Q: What is the target, and where does the binder sit?

A: It is a WXG100 family type VII secretion target from an unclassified Streptomyces, possibly a single domain. The site is a leucine-rich helical surface with aromatic and charged residues. Every structure and binding effect here is computed by a predictive model, not measured.

Q: The target sequence is: MTLSGADLTKLLELSKKFGKDHDTLHSLVTALDSATSGSHDYWTGKFANDFRHEWASLKPSLTKFVTLLHDAQQATKTHHGNIGAATGDH

The starting minibinder, our first reference, is: DSREEELLKLLLELLVVLMDLRDYADDPDDVRKIDAFIRKVKNLLKSGGKSEEEIDAIVAEAQKKQ

What happens with L21I, where the first-helix leucine touches target F65 and L69?

A: It comes out ahead in the prediction and becomes the reference. Isoleucine keeps both contacts and adds target D21. Branching nearer the backbone probably fits this spot better.

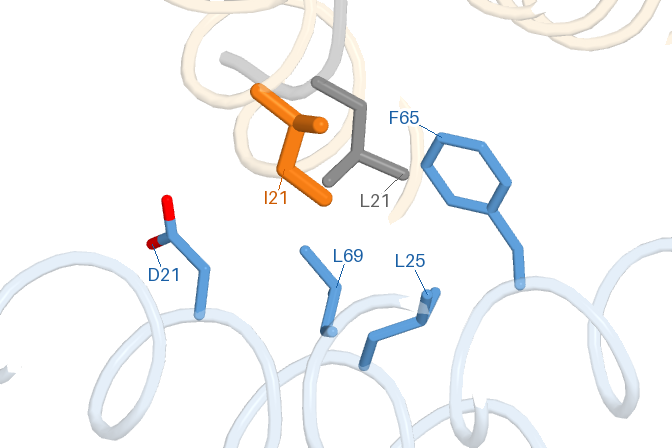
L21I, with the old side chain gray, the new one orange, and target D21, L25, F65 and L69 blue. Dashes in these pictures mark polar contacts in a single prediction; the text goes by what most predictions agree on, which may be fewer bonds.

Q: What about E13W with G48D? The glutamate meets target L28, and the glycine grazes target F47.

A: The prediction puts this mutant far behind. Tryptophan reaches target T24 and L28, aspartate finds no steady partner, and the binder shifts, losing first-helix contacts with target F47. Added bulk or charge could be responsible.

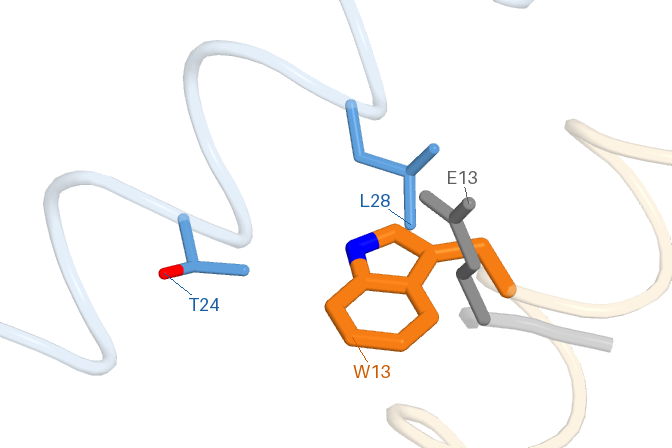
E13W beside target T24 and L28.

Q: And L14R with L18I? Binder L14 contacts target L28 and L62, while binder L18 only brushes the latter.

A: The pair comes out behind. Arginine meets target L28 and L32, isoleucine reaches target L25, L28, L62 and F65, and the binder shifts. Charge among leucines may be costly, though neither mutation is isolated.

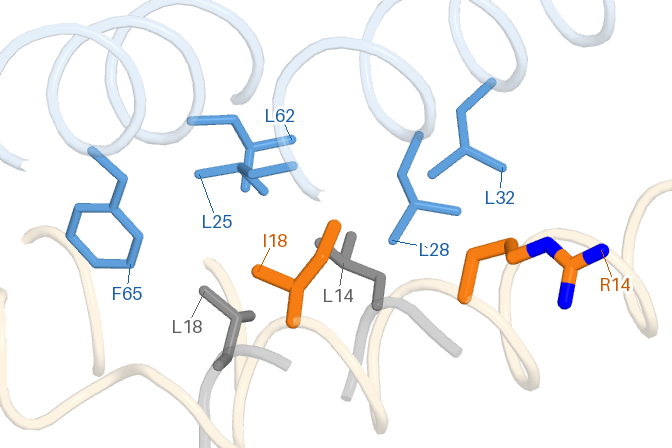
L14R and L18I with target L25, L28, L32, L62 and F65.

Q: How do R3K and E4Q fare together? The arginine touches target Y42 and W43; the glutamate touches target F47 and hydrogen-bonds to target W43.

A: They come out about level. Lysine touches target W43 and bonds to the target's A35 backbone, while glutamine keeps only target F47. The glutamate's hydrogen bond seems dispensable.

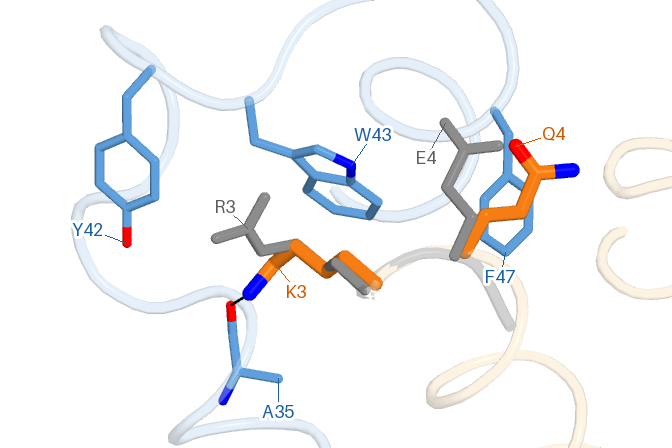
R3K and E4Q near target A35, Y42, W43 and F47.

Q: What of V17L with S47L? The valine touches target D21 and T24, and the second-helix serine hydrogen-bonds to target D50.

A: This mutant comes out ahead and becomes the reference. Binder L17 adds target L25 and L28, while binder L47 trades the hydrogen bond for contact with target F51, still touching target D50. Both plausibly bury more nonpolar surface, but they share the credit.

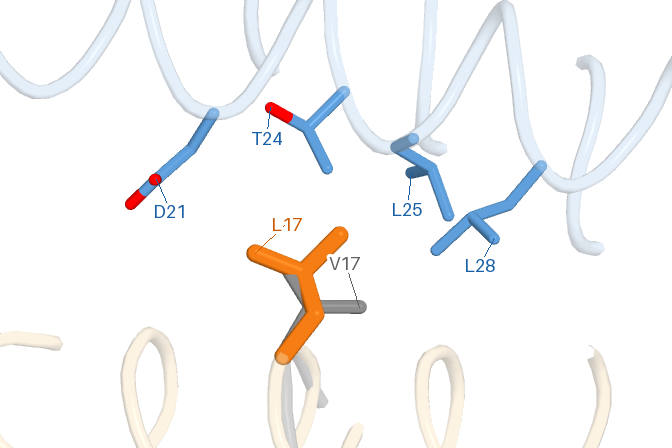
V17L with target D21, T24, L25 and L28.

Q: And L7Y with D20R? The leucine touches target A35 and F51; the aspartate forms a salt bridge with target K17 but lies near the like-charged target D21.

A: They fall far behind in the prediction. Tyrosine adds target W43 and a hydrogen bond to the target's A35 backbone, and arginine pairs with target D21 instead. The ring may crowd its pocket, or the original salt bridge may matter.

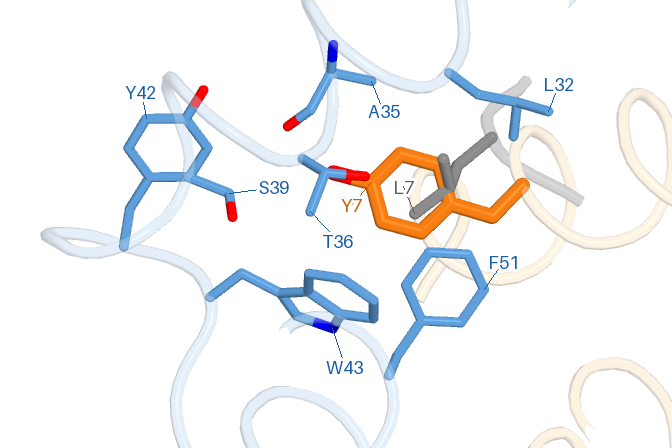
L7Y near target A35, W43 and F51.

Q: What does N43R do, where the asparagine hardly reaches target E54?

A: The prediction is essentially unchanged. Arginine also only skims that glutamate, so its opposite charge apparently goes unused.

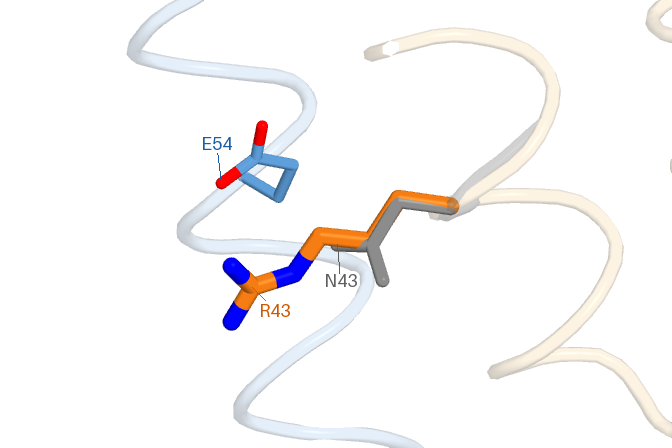
N43R beside target E54.

Q: And F37M, whose ring lies against target L58, S61, L62 and F65?

A: It comes out about even, and the reference stays. Methionine reaches the same residues, suggesting that a flexible nonpolar chain can replace the ring.

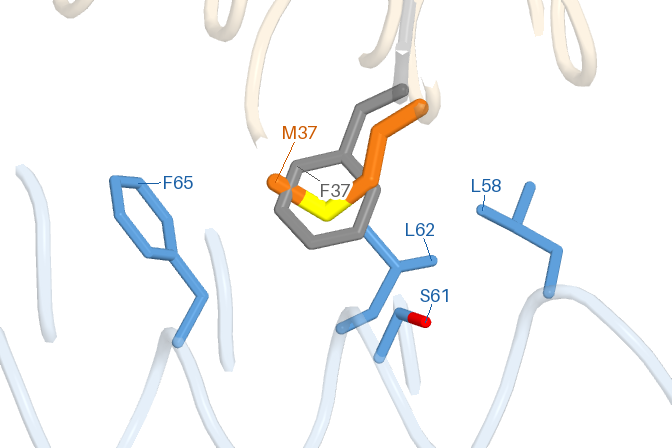
F37M with target L58, S61, L62 and F65.

Q: How does L7I do, replacing the leucine against target A35 and F51?

A: It lands behind. Isoleucine keeps both and adds target W43, but binder L14 loses target L32 and binder L17 loses target L28. The altered branching may reseat the helix.

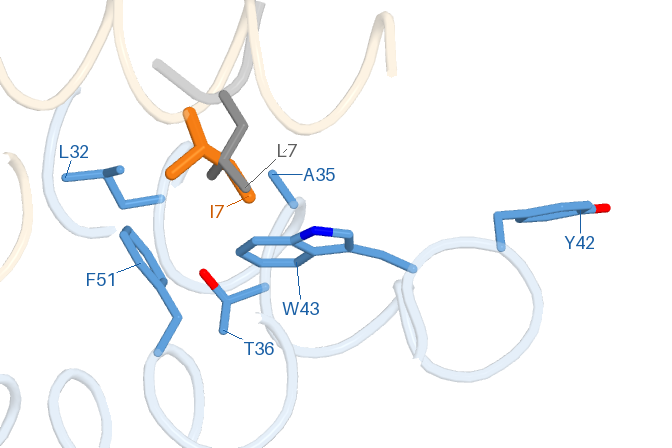
L7I among target A35, W43 and F51.

Q: What about L7F with L14F? The first leucine touches target A35 and F51, the second target L32.

A: Together they come out far behind. Binder F7 swaps target F51 for W43, and binder F14 moves to target L25, L28 and L62. One or both rings may be too bulky.

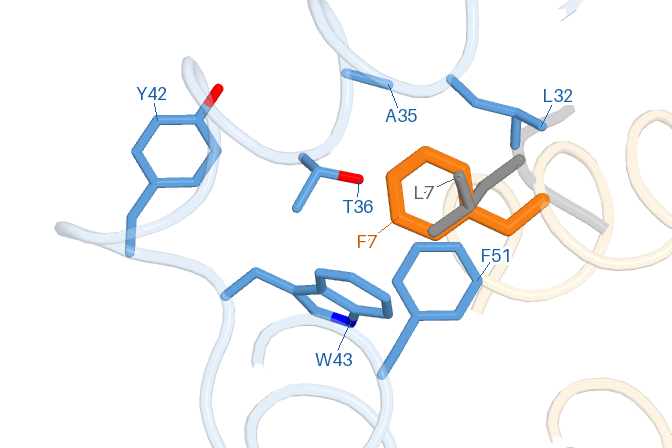
L7F near target A35, W43 and F51.

Q: And R3K with F37M? The arginine touches target Y42 and makes a backbone hydrogen bond with it; the phenylalanine covers target L58, S61, L62 and F65.

A: The mutant is roughly level with the reference. Lysine keeps the contact without the bond, and methionine keeps its predecessor's partners. Both positions seem tolerant of similar chemistry.

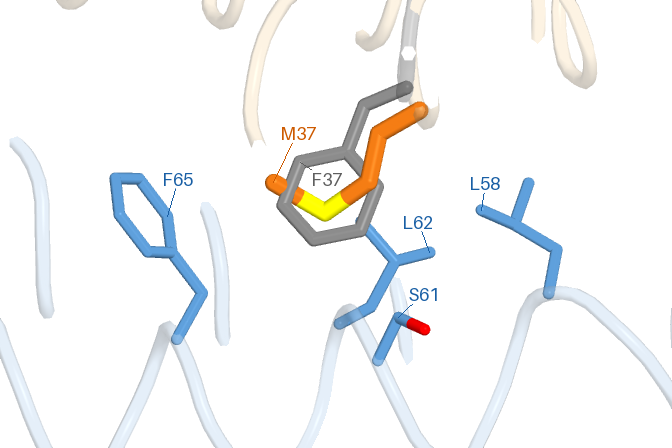
F37M against target L58, S61, L62 and F65.

Q: What about R3K alone, at that same contact with target Y42?

A: The prediction hardly moves. Lysine still touches the tyrosine, and the lost backbone bond appears to matter little.

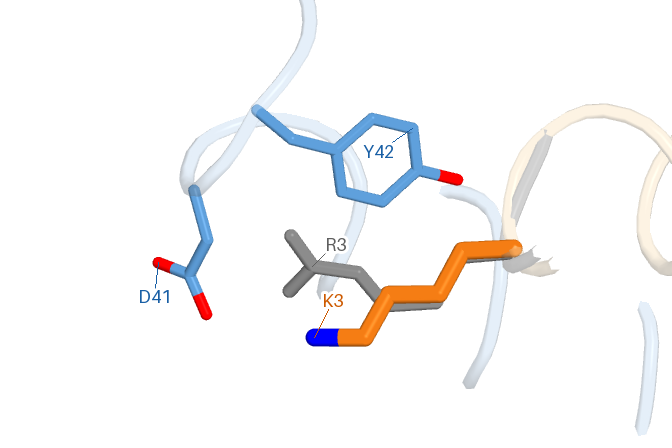
R3K near target D41 and Y42.

Q: How about L11W with L14I? Both leucines touch target L32, and binder L11 also meets target F51.

A: This pair ends up far behind. Tryptophan adds target W55 and L58, and isoleucine adds target L28, but binder L17 and I21 each lose a partner. The large ring may wedge the helices apart, though isoleucine could contribute.

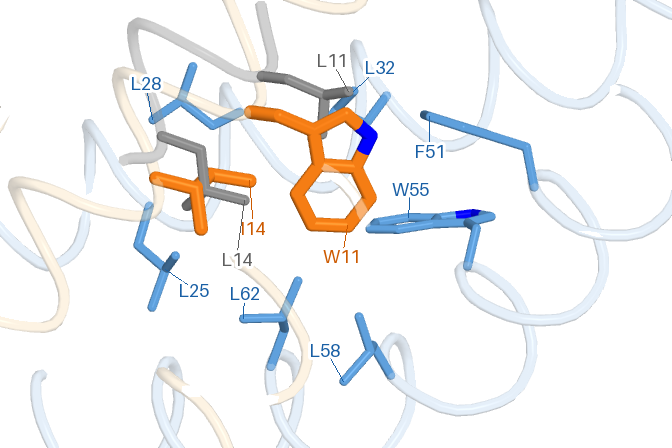
L11W and L14I with target L28, L32, F51, W55 and L58.

Q: What happens with the reversal I21L, where isoleucine touches target D21, F65 and L69?

A: It comes out behind. Leucine loses target F65 here, and binder Y24 loses a contact with target D21. Again, isoleucine's shape seems to fit better.

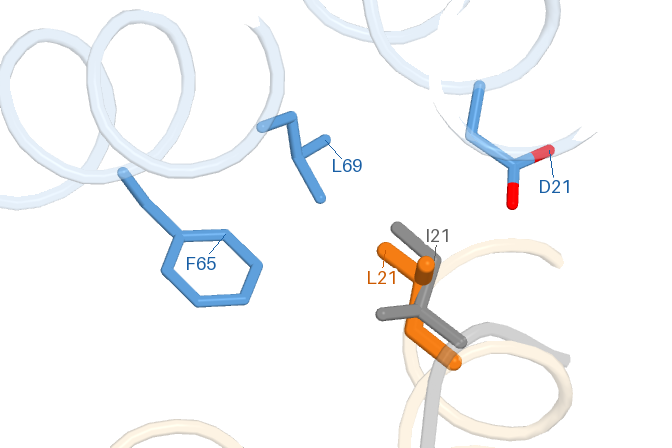
I21L with target D21, F65 and L69.

Q: And L47K, replacing the leucine against target D50 and F51?

A: The prediction places it behind. Lysine leaves both for target F47, forming no salt bridge with the nearby acids. Nonpolar contact with target F51 is probably worth more here than charge.

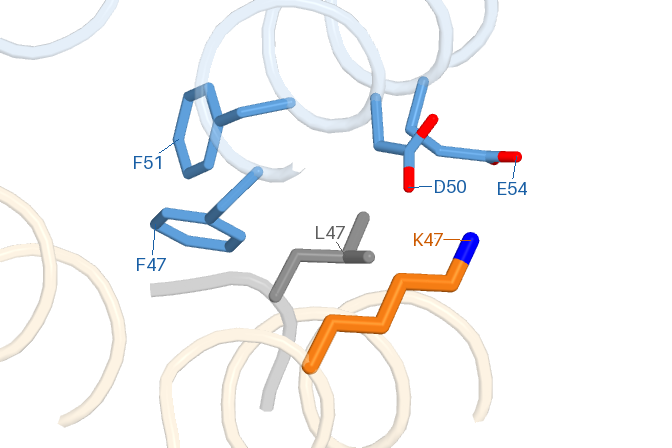
L47K near target F47, D50, F51 and E54.

Q: What about L10I, where leucine meets target A31 and L32?

A: It comes out far behind. Isoleucine exchanges target A31 for L28, and binder L14 and L17 each lose a partner. Its branching may disturb the helix's seating, though the contacts hardly explain so large a drop.

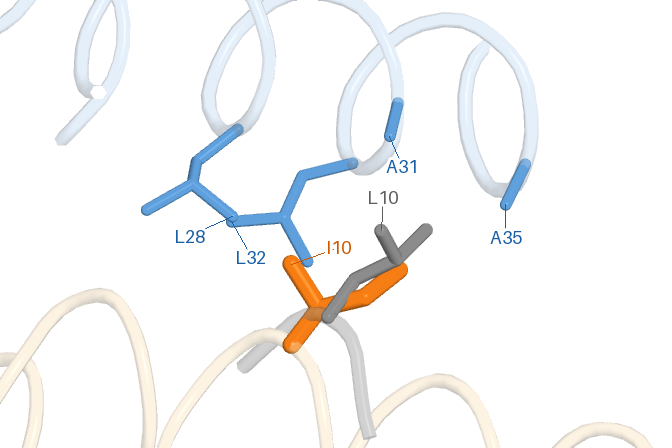
L10I with target L28, A31, L32 and A35.

Q: And L7I with I34L? The leucine touches target A35 and F51, the isoleucine target F65.

A: This mutant trails in the prediction. Binder I7 again adds target W43, and binder L34 keeps target F65. L7I falls behind alone, so it could account for the loss.

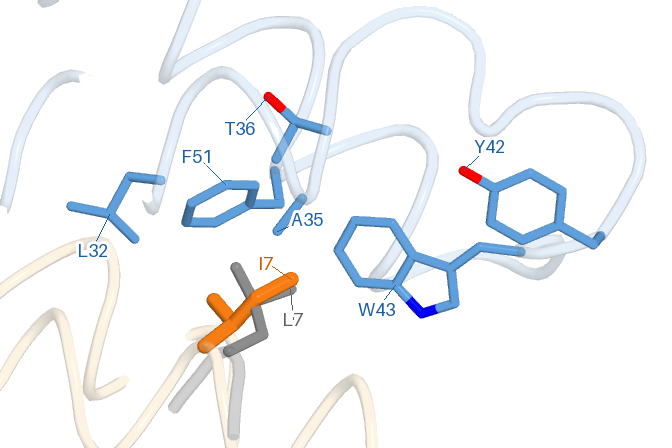
L7I beside target A35, W43 and F51.

Q: Which design is best overall?

A: The one carrying L21I, V17L and S47L, which comes out far ahead of the start, with a confidently predicted interface.

Its sequence is: DSREEELLKLLLELLVLLMDIRDYADDPDDVRKIDAFIRKVKNLLKLGGKSEEEIDAIVAEAQKKQ

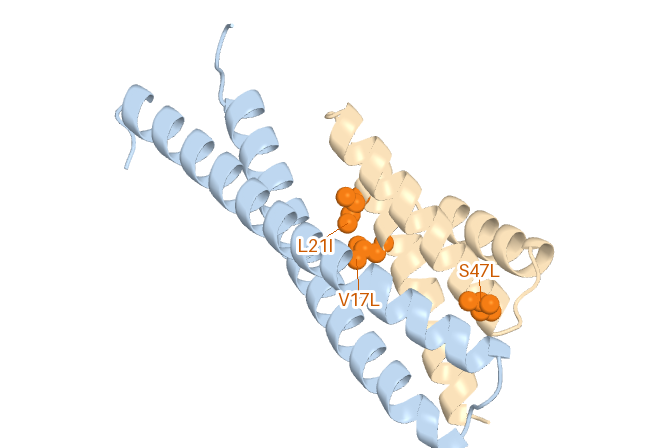
The final complex, with the target pale blue, the binder pale orange and the changed side chains as orange spheres.

Q: What does this target want from a binder?

A: The predictions favor closely fitted, mid-sized nonpolar side chains. Along the binder's first helix, that means leucines at 7, 10, 11, 14 and 17, covering the target from F51 and A35 across L32 to L25, and isoleucine at 21 against target F65 and L69. The evidence at 11, 14 and 17 comes only from paired mutations. Binder D20 and Y24 supply polar contacts with target K17 and D21.

On the binder's second helix, they favor phenylalanine or methionine at 37 and leucine at 47, with I34 and L44 also contacting target aromatics. Binder position 3 accepts arginine or lysine, and 43 asparagine or arginine.

The predictions disfavor isoleucine at binder positions 7 and 10 and lysine at 47. More tentatively, they warn against aromatic rings at 7, 11, 13 and 14, and charge at 14. Extra contacts count for little when they seem to cost the fit of neighboring residues.